Engineer: An arginine on a loop of the target faces a pair of binder aspartates. What are these proteins?

Analyst: The target is a probable chorismate pyruvate-lyase from Propionivibrio, and the binder is a nanobody. The structures are modelled, so every binding effect here is a prediction, not a measurement.

Engineer: Here is the target: MAAPSRKPWRRHWPGPRRPAAFRQWLLDDGSLTARLQRRGKFSLRVVAQGLATPTADEAALFGLGPTQQARIREVVLSVDGTPLVFAHTVLPTQPRGPLTRWIARLGNRSLGSMLFRHPGFSRTPLLCQPIDRRGNLHRRAVEALGIAPDTTLWARRSSFAFATQRLLVTEIFSPALWSALAAEAVTKTPQRVRTPESGA

And the starting nanobody, numbered sequentially: QVQLVESGGGLVQPGGSLRLSCAASGFALRSYFASWVRQAPGEGFEWVSSIFPDGDTLDGDSAKGRFTTSRDDAKNTLYLQMSNLQPEDTGVYYCATSRFIFGPGEYDSWGQGTQVTVSS

In silico complex, binder last:
């Protein structure tokens, strides 16, 4: 098994930076589900749901012991049949409360679409991390998204608080999203590209 | 004073190879999202491939398995290595850069293009 990632989660990563539009997807604190729905036919597939041990860094955020289980839900979000996002949600087993019941009844519905409509939640700032083959969740994500195992992925993470409960959501983006956006950018600029005039 | 100049195009037979270059001046290419874009006769523009500032690449369907995009920061030059070329790859190849892409189809700079012709 790959060792747990030692890279920090950051709002802004030093060194080479993604273009601003990619950062907008990583740091957009609105509903990711709503944003994906505007791109085409949205679908959600539950790939895992139940009690499991979170990653060491997730456990640390909740003060859980190294073998202590939490409620974990993993889904793939797709648009027009293309998997674009792997989402990993961690909810501690205690305290129980509205999120416990709500997640149990969620089925194939998006957690994010419900949370953003409810006035009683709060959210921590989104943090990002590049995830390579040694990083937490990478193997799960590449398998679920159906992409090459050596692909470096970008992830974002925040926690939500509601009533007495908190949960952590990690969302890992497929390169297929970036490719679609790059292709769209080209088709929206043809009027600005002149026929070459210099004959050099 | 910002310029992108493509070179390396030409006439090749089907199955052949070419390496295109895009020399940038007036700015550091490493700081930008950079793309190869092509236009076949009578067609619209087609995105071919891109490279991020951190070196990660994105490949369009036409590029997968045949073309490799790379960047030489010391030479401030973007490359497209093309192999197994087919007549459908004929067109003018442009490089384009953006600091802020995924707005409404916006690239900051475009080169003049280099002609690639694949025919027997």
């Amino acid at each position: 098994m790959a060792a747990p990632s030692r890279k920090p989660w950051r709002r802004h990563w030093p060194g080479p930076r993604r273009p601003a539009a990619f950062r907008q997807w990583l740091l957009d604190d609105g509903s990711l589900t709503a944003r994906l729905q505007r791109r085409g036919k949205f679908s959600l597939r539950v790939v895992a749901q139940g009690l499991a041990t979170p990653t060491a860094d997730e456990a640390a955020l909740f003060g859980l012991g190294p073998t202590q289980q939490a409620r974990i839900r993993e889904v793939v979000l797709s648009v027009d049949g293309t998997p674009l996002v792997f989402a990993h949600t961690v909810l501690p087993t205690q305290p129980r409360g509205p999120l416990t019941r709500w997640i149990a009844r969620l089925g194939n519905r998006s957690l994010g679409s419900m949370l953003f409509r409810h006035p009683g939640f709060s959210r921590t700032p989104l943090l990002c991390q590049p995830i390579d083959r040694r990083g937490n969740l990478h193997r799960r994500a590449v398998e679920a998204l159906g992409i090459a195992p050596d692909t470096t992925l970008w992830a974002r993470r925040s926690s939500f608080a509601f009533a007495t409960q908190r949960l952590l959501v990690t969302e890992i983006f497929s390169p297929a999203l970036w490719s679609a956006l790059a292709a769209e950018a080209v088709t929206k600029t043809p009027q600005r590209v002149r026929t070459p005039e210099s004959g050099a | 004073q910002v310029q992108l100049v493509e070179s390396g195009g030409g006439l090749v037979q089907p199955g052949g190879s070419l390496r295109l270059s895009c020399a940038a001046s007036g700015f550091a290419l490493r700081s930008y999202f950079a793309s190869w874009v092509r236009q076949a006769p009578g067609e619209g523009f087609e995105w071919v491939s891109s490279i991020f500032p951190d070196g990660d690449t994105l490949d369009g369907d036409s590029a997968k398995g045949r073309f490799t995009t790379s960047r030489d920061d010391a030479k401030n030059t973007l490359y497209l290595q093309m192999s197994n070329l087919q007549p459908e790859d004929t067109g003018v190849y442009y490089c384009a850069t953006s600091r802020f892409i995924f707005g409404p189809g916006e690239y900051d700079s475009w080169g003049q293009g280099t002609q690639v012709t694949v025919s027997s």

That arginine is the target's Arg18. What happens with the binder's Asp54→Gln in CDR2 and Phe100→Met in CDR3?

Analyst: The pair is predicted to impair binding, so the start remains the working design. Asp54 has a salt bridge to Arg18 and touches the target's Pro16, while Phe100 meets its Ala20. The variant has no reliable placement. Losing the charge may matter, but the substitutions can't be separated.

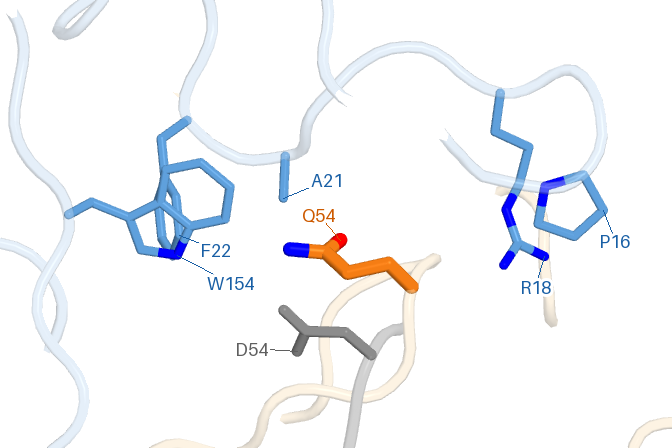
Asp54→Gln near Pro16 and Arg18, with the old side chain gray, the new one orange and target residues blue. The close-ups each come from a single predicted structure, whose polar contacts are dashed; some don't hold up in repeat predictions, and the text doesn't count them.

Engineer: And Phe52→Leu in CDR2?

Analyst: It is expected to hurt and is dropped. Phe52 lies against the target's Arg18, Pro19, Phe22 and Trp178. With leucine the docking is uncertain, perhaps because this partly aromatic patch needs a broad ring.

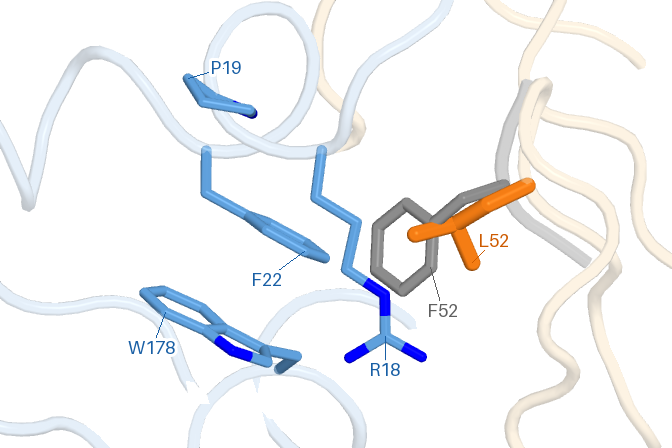
Phe52→Leu with the target's Arg18, Pro19, Phe22 and Trp178.

Engineer: What about Ser50→Gly with Asp54→Tyr, both in CDR2?

Analyst: The modelled interface deteriorates, so neither stays. Ser50 only grazes the target's Ala182, and tyrosine can't reproduce Asp54's salt bridge. With no dependable pose, either could be responsible.

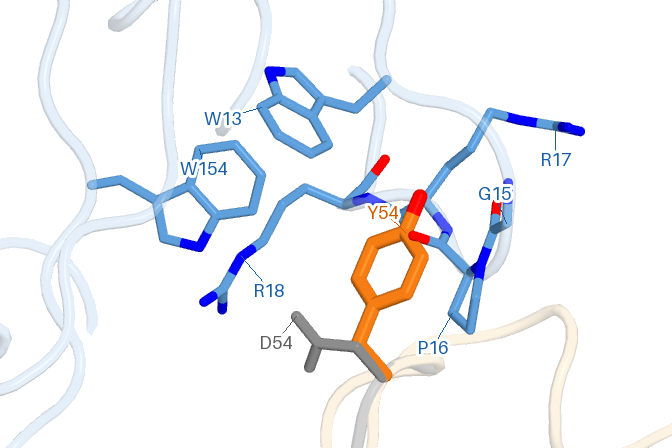
Asp54→Tyr laid onto the earlier pose, near the target's Pro16, Arg17 and Arg18.

Engineer: How does Tyr107→Leu in CDR3 fare?

Analyst: Predicted binding is about unchanged, and tyrosine stays. It covers the target's Ala185 and Val186, whereas leucine just brushes Val186. The binder's Phe33 also loses Ala182, and its Pro53 loses Pro16, apparently at little cost.

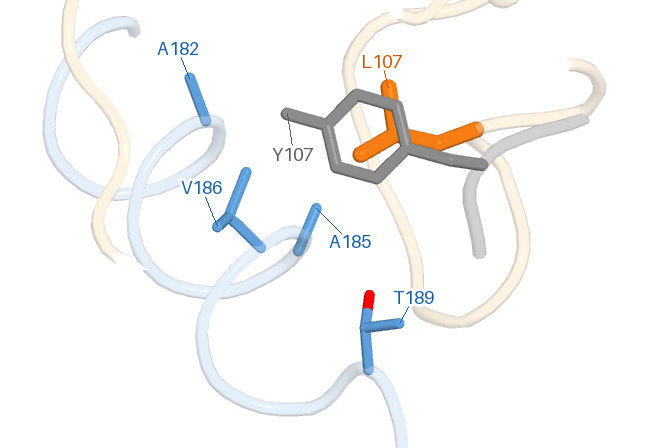
Tyr107→Leu beside the target's Ala185 and Val186.

Engineer: And Pro104→Arg, in the same loop?

Analyst: This is predicted to improve binding and enters the working design. Proline skims the target's Lys188, arginine has no lasting partner, and the binder's Phe52 loses Arg18. The contacts don't explain the gain, though removing proline may free the loop.

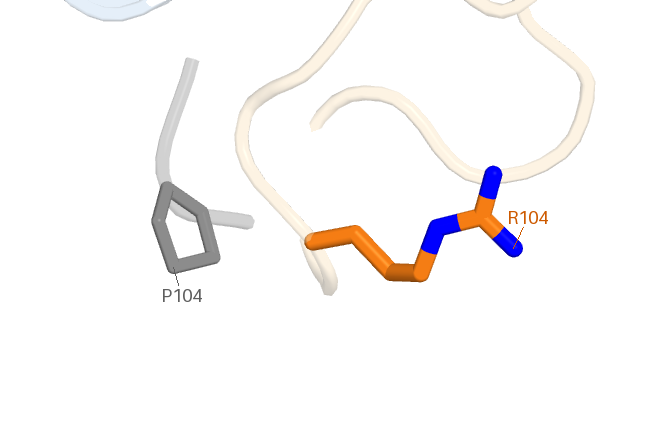
Pro104→Arg with the old binder laid onto the new pose and no target residue close enough to draw.

Engineer: What does Phe52→Trp do?

Analyst: The modelled interface holds about level, so phenylalanine remains. It now touches the target's Phe22 and Trp178, and tryptophan adds Arg18 and Pro19. Given the leucine result, an aromatic ring seems to matter more than extra reach.

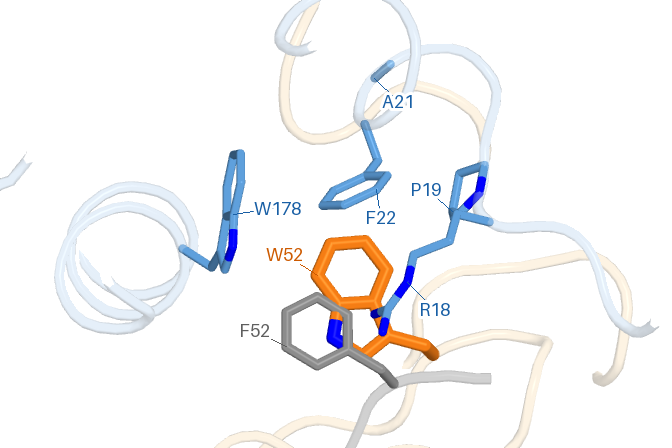
Phe52→Trp among the target's Arg18, Pro19, Phe22 and Trp178.

Engineer: Gly103→Asp with Tyr107→Pro, both in CDR3?

Analyst: Together they are expected to hurt badly and are discarded. Gly103 grazes the target's Gln24 and Tyr107 covers Ala185 and Val186, but the variant can't be placed with confidence. Both restrict the backbone, so either might distort the loop.

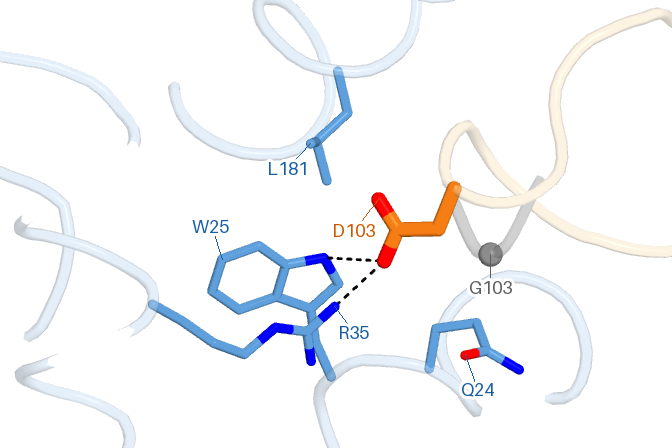
Gly103→Asp near the target's Gln24, Trp25 and Arg35.

Engineer: What about Thr57→Ile in CDR2?

Analyst: The modelled interface improves, and Ile57 is carried forward. Neither residue keeps a contact with the target, so any benefit is presumably indirect.

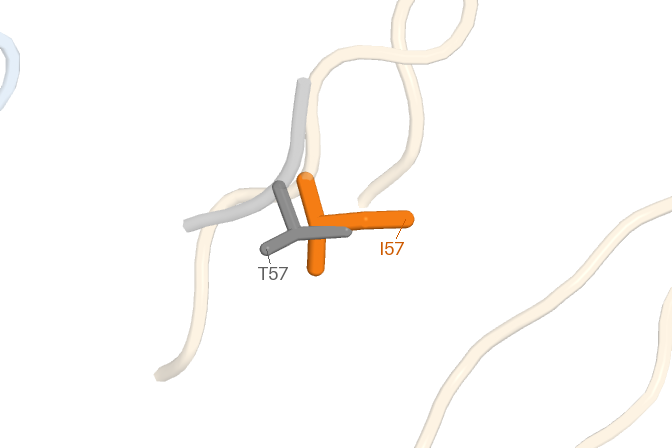
Thr57→Ile, with no target residue close enough to draw.

Engineer: How about Ala28→Thr in CDR1 with Ile101→Phe in CDR3?

Analyst: That round is predicted to impair binding and isn't kept. Position 28 has no stable contact either way. Ile101 touches the target's Ala185, and phenylalanine adds Leu181 and Ala182, so wider contact alone is no guarantee.

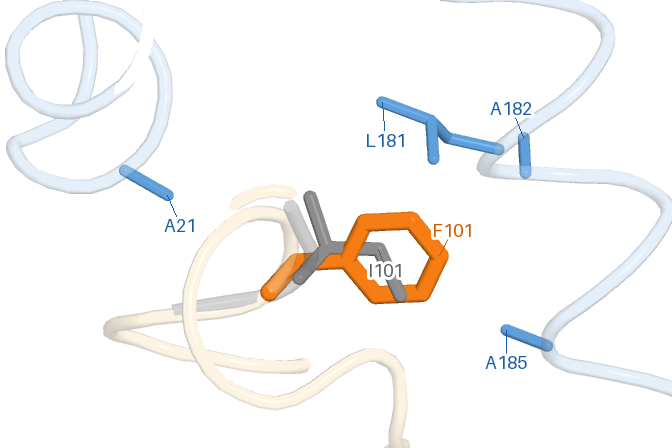
Ile101→Phe, from the paired substitution, beside the target's Leu181, Ala182 and Ala185.

Engineer: And Ile101→Phe alone?

Analyst: The modelled interface deteriorates sharply, so isoleucine stays. Its contact with Ala185 gives way to an uncertain pose. The ring may fit poorly in the loop as it stands.

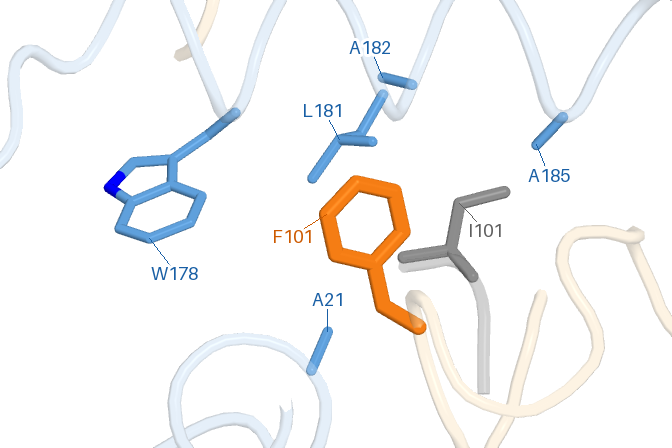
Ile101→Phe alone, near the target's Trp178, Leu181 and Ala185.

Engineer: What does Gly105→Leu in CDR3 do?

Analyst: It is expected to hurt and is set aside. Glycine skims the target's Ala185 and Lys188, while leucine presses against Ala182 and Ala185. The pose shifts and the binder's Asp56 gains a salt bridge to Arg18, but Ile101 loses Ala185, and Phe102 loses Ala21 and Trp178. Leucine may be displacing its neighbours.

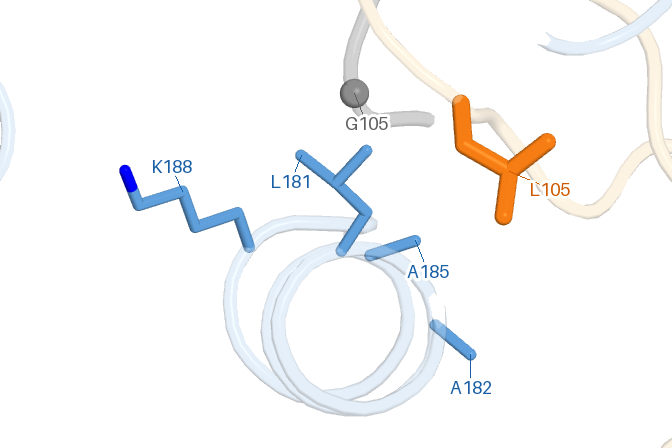
Gly105→Leu beside the target's Ala182, Ala185 and Lys188.

Engineer: And Tyr107→Met?

Analyst: This is predicted to impair binding severely, so tyrosine remains. Besides covering Ala185 and Val186, it now hydrogen-bonds to the backbone of the target's Ala182. Methionine can't replace that hydroxyl and yields no trustworthy pose. The bond is absent from the starting model, which may be why leucine is tolerated there.

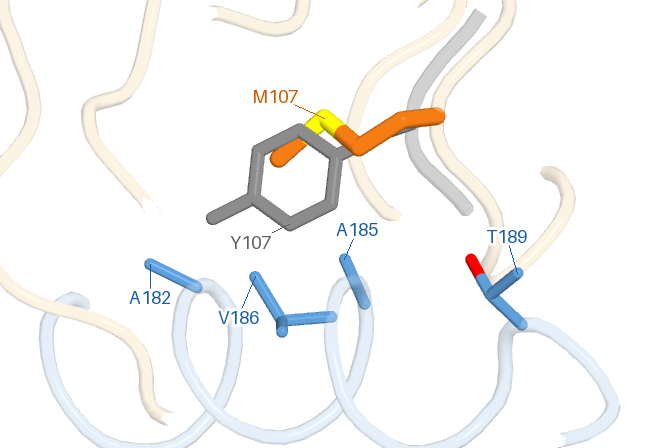
Tyr107→Met near the target's Ala182, Ala185 and Val186.

Engineer: What about Arg99→Ile in CDR3?

Analyst: It is expected to hurt greatly and is dropped. Arginine only brushes the target's Ala20, and isoleucine has no persistent contact. The binder's Asp56 gains the Arg18 salt bridge while Phe52 loses Trp178. That hardly explains so large an effect, so Arg99 may support the loop.

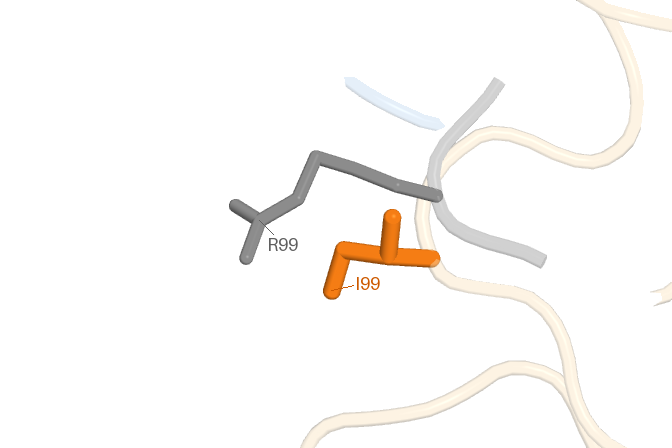
Arg99→Ile, with no target residue close enough to draw.

Engineer: And Ile101→Phe together with Gly105→Leu?

Analyst: The modelled interface improves, and both join the working design, although each is unfavourable alone. The pose shifts. Position 101 gives up the target's Ala185, while position 105 goes from skimming Ala185 and Lys188 to resting on Phe22 and Ala185. The binder's Phe33 gains Pro19 and Phe22, Phe52 regains Arg18, and Phe102 leaves Ala21, Trp178 and Leu181. Together they seem to permit a different nonpolar fit.

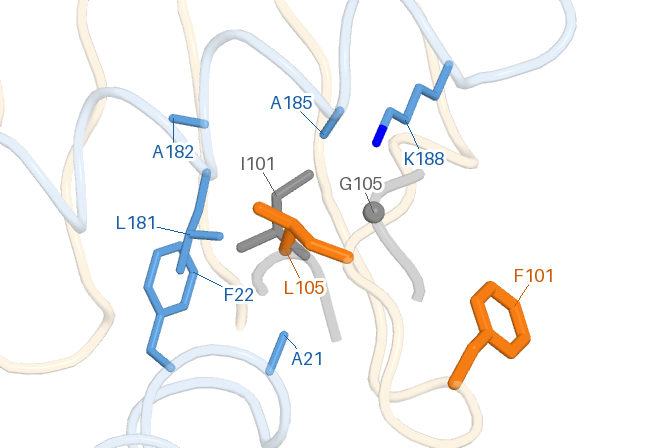
Gly105→Leu and Ile101→Phe near the target's Phe22, Leu181 and Ala185.

Engineer: What follows from Arg30→Gly in CDR1 with Phe100→His in CDR3?

Analyst: They are predicted to improve binding, and both are kept. Position 30 grazes the target's Pro16 either way. Phe100 lies along Arg18, Pro19 and Ala20, whereas histidine just brushes Pro19. The binder's Phe101 now meets Arg17 and forms a backbone-to-backbone hydrogen bond with Ala20. That bond, or less positive charge near the target's arginines, could help, but neither substitution can take the credit alone.

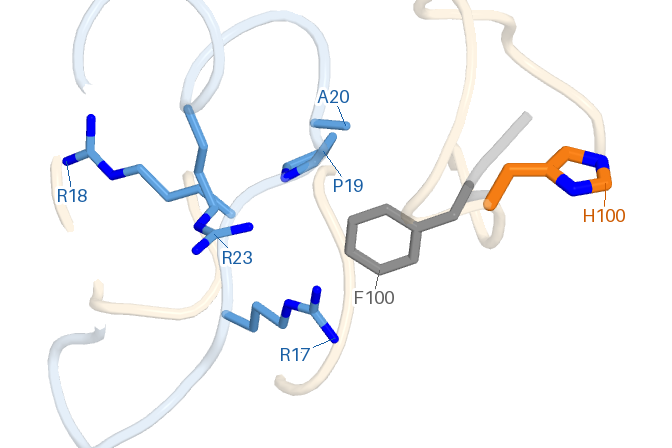
Phe100→His beside the target's Arg18, Pro19 and Ala20.

Engineer: How does Leu105→Ile fare?

Analyst: The modelled interface deteriorates steeply, so leucine stays. It spans the target's Pro19, Phe22 and Ala185, while isoleucine sits on Leu181, Ala182 and Ala185 in a shifted pose. The binder's Gly103 gains a backbone hydrogen bond to Trp25, but Phe33 loses Pro19, Phe52 loses Arg18 and Pro53 loses Arg17. Branching nearer the backbone may spoil the fit.

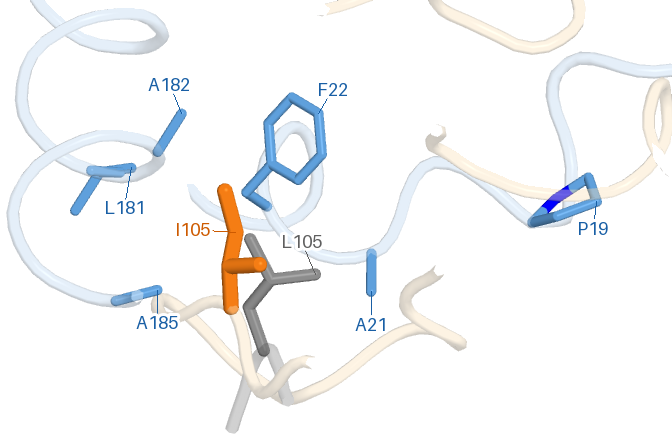
Leu105→Ile among the target's Pro19, Phe22, Leu181 and Ala185.

Engineer: And Leu58→Ala in CDR2 with Leu105→Gln?

Analyst: The pair is expected to hurt severely and isn't adopted. Leu58 rests on the target's Trp178, and Leu105 on Pro19, Phe22 and Ala185. The variant has no credible pose. One leucine shrinks and the other turns polar, and either could undermine the nonpolar contact.

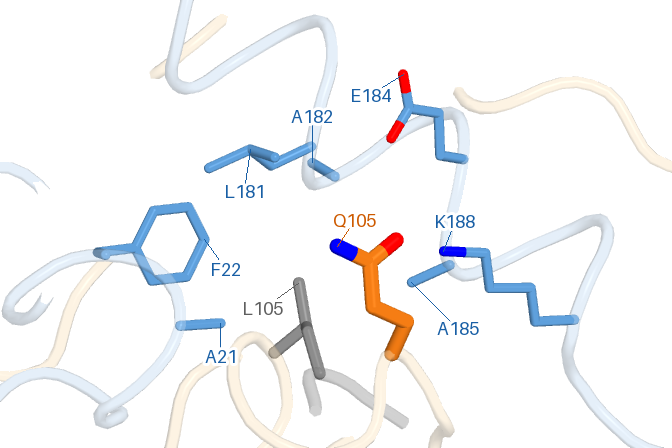
Leu105→Gln laid onto the earlier pose, near the target's Phe22, Leu181 and Ala185.

Engineer: Which design is best overall?

Analyst: The one carrying Arg30→Gly, Thr57→Ile, Phe100→His, Ile101→Phe, Pro104→Arg and Gly105→Leu. Its interface is confidently modelled, and it is predicted to bind far better than the start.

Its sequence is: QVQLVESGGGLVQPGGSLRLSCAASGFALGSYFASWVRQAPGEGFEWVSSIFPDGDILDGDSAKGRFTTSRDDAKNTLYLQMSNLQPEDTGVYYCATSRHFFGRLEYDSWGQGTQVTVSS

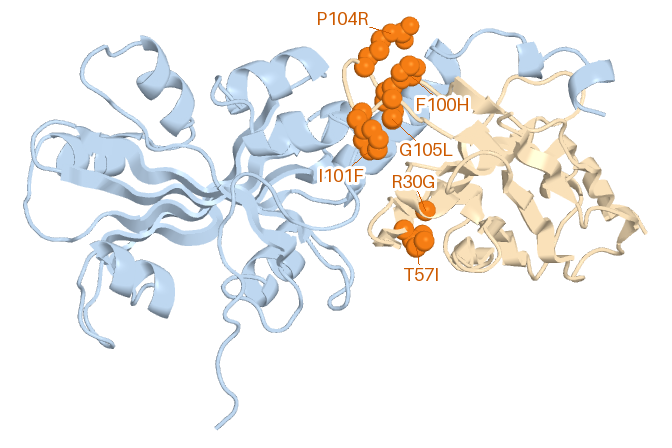
The final complex, with the target pale blue, the binder pale orange and the side chains that differ from the start as orange spheres.

Engineer: So what does this target want from a binder?

Analyst: The predictions favour a broad nonpolar face with acidic residues at its edge. The binder's framework residues Val37, Phe45, Trp47 and Trp110 cover the target's helical surface from Ser179 to Arg194, though no round varies them. Phe33, an aromatic at 52 and Leu58 gather around the target's Pro19, Phe22 and Trp178. Asp54 and Asp56 pair with Arg18, although Asp54 is only ever replaced alongside another substitution.

In CDR3, the models favour Leu105 and Phe101 as a pair, with leucine bridging the target's Phe22 and Ala185, and Tyr107 hydrogen-bonding to the backbone of Ala182. Ile57, Arg104 and the Gly30 and His100 pair are favoured despite little direct contact. The predictions argue against leucine at 52, isoleucine at 99 or 105, methionine at 107, and introducing Phe101 or Leu105 without the other.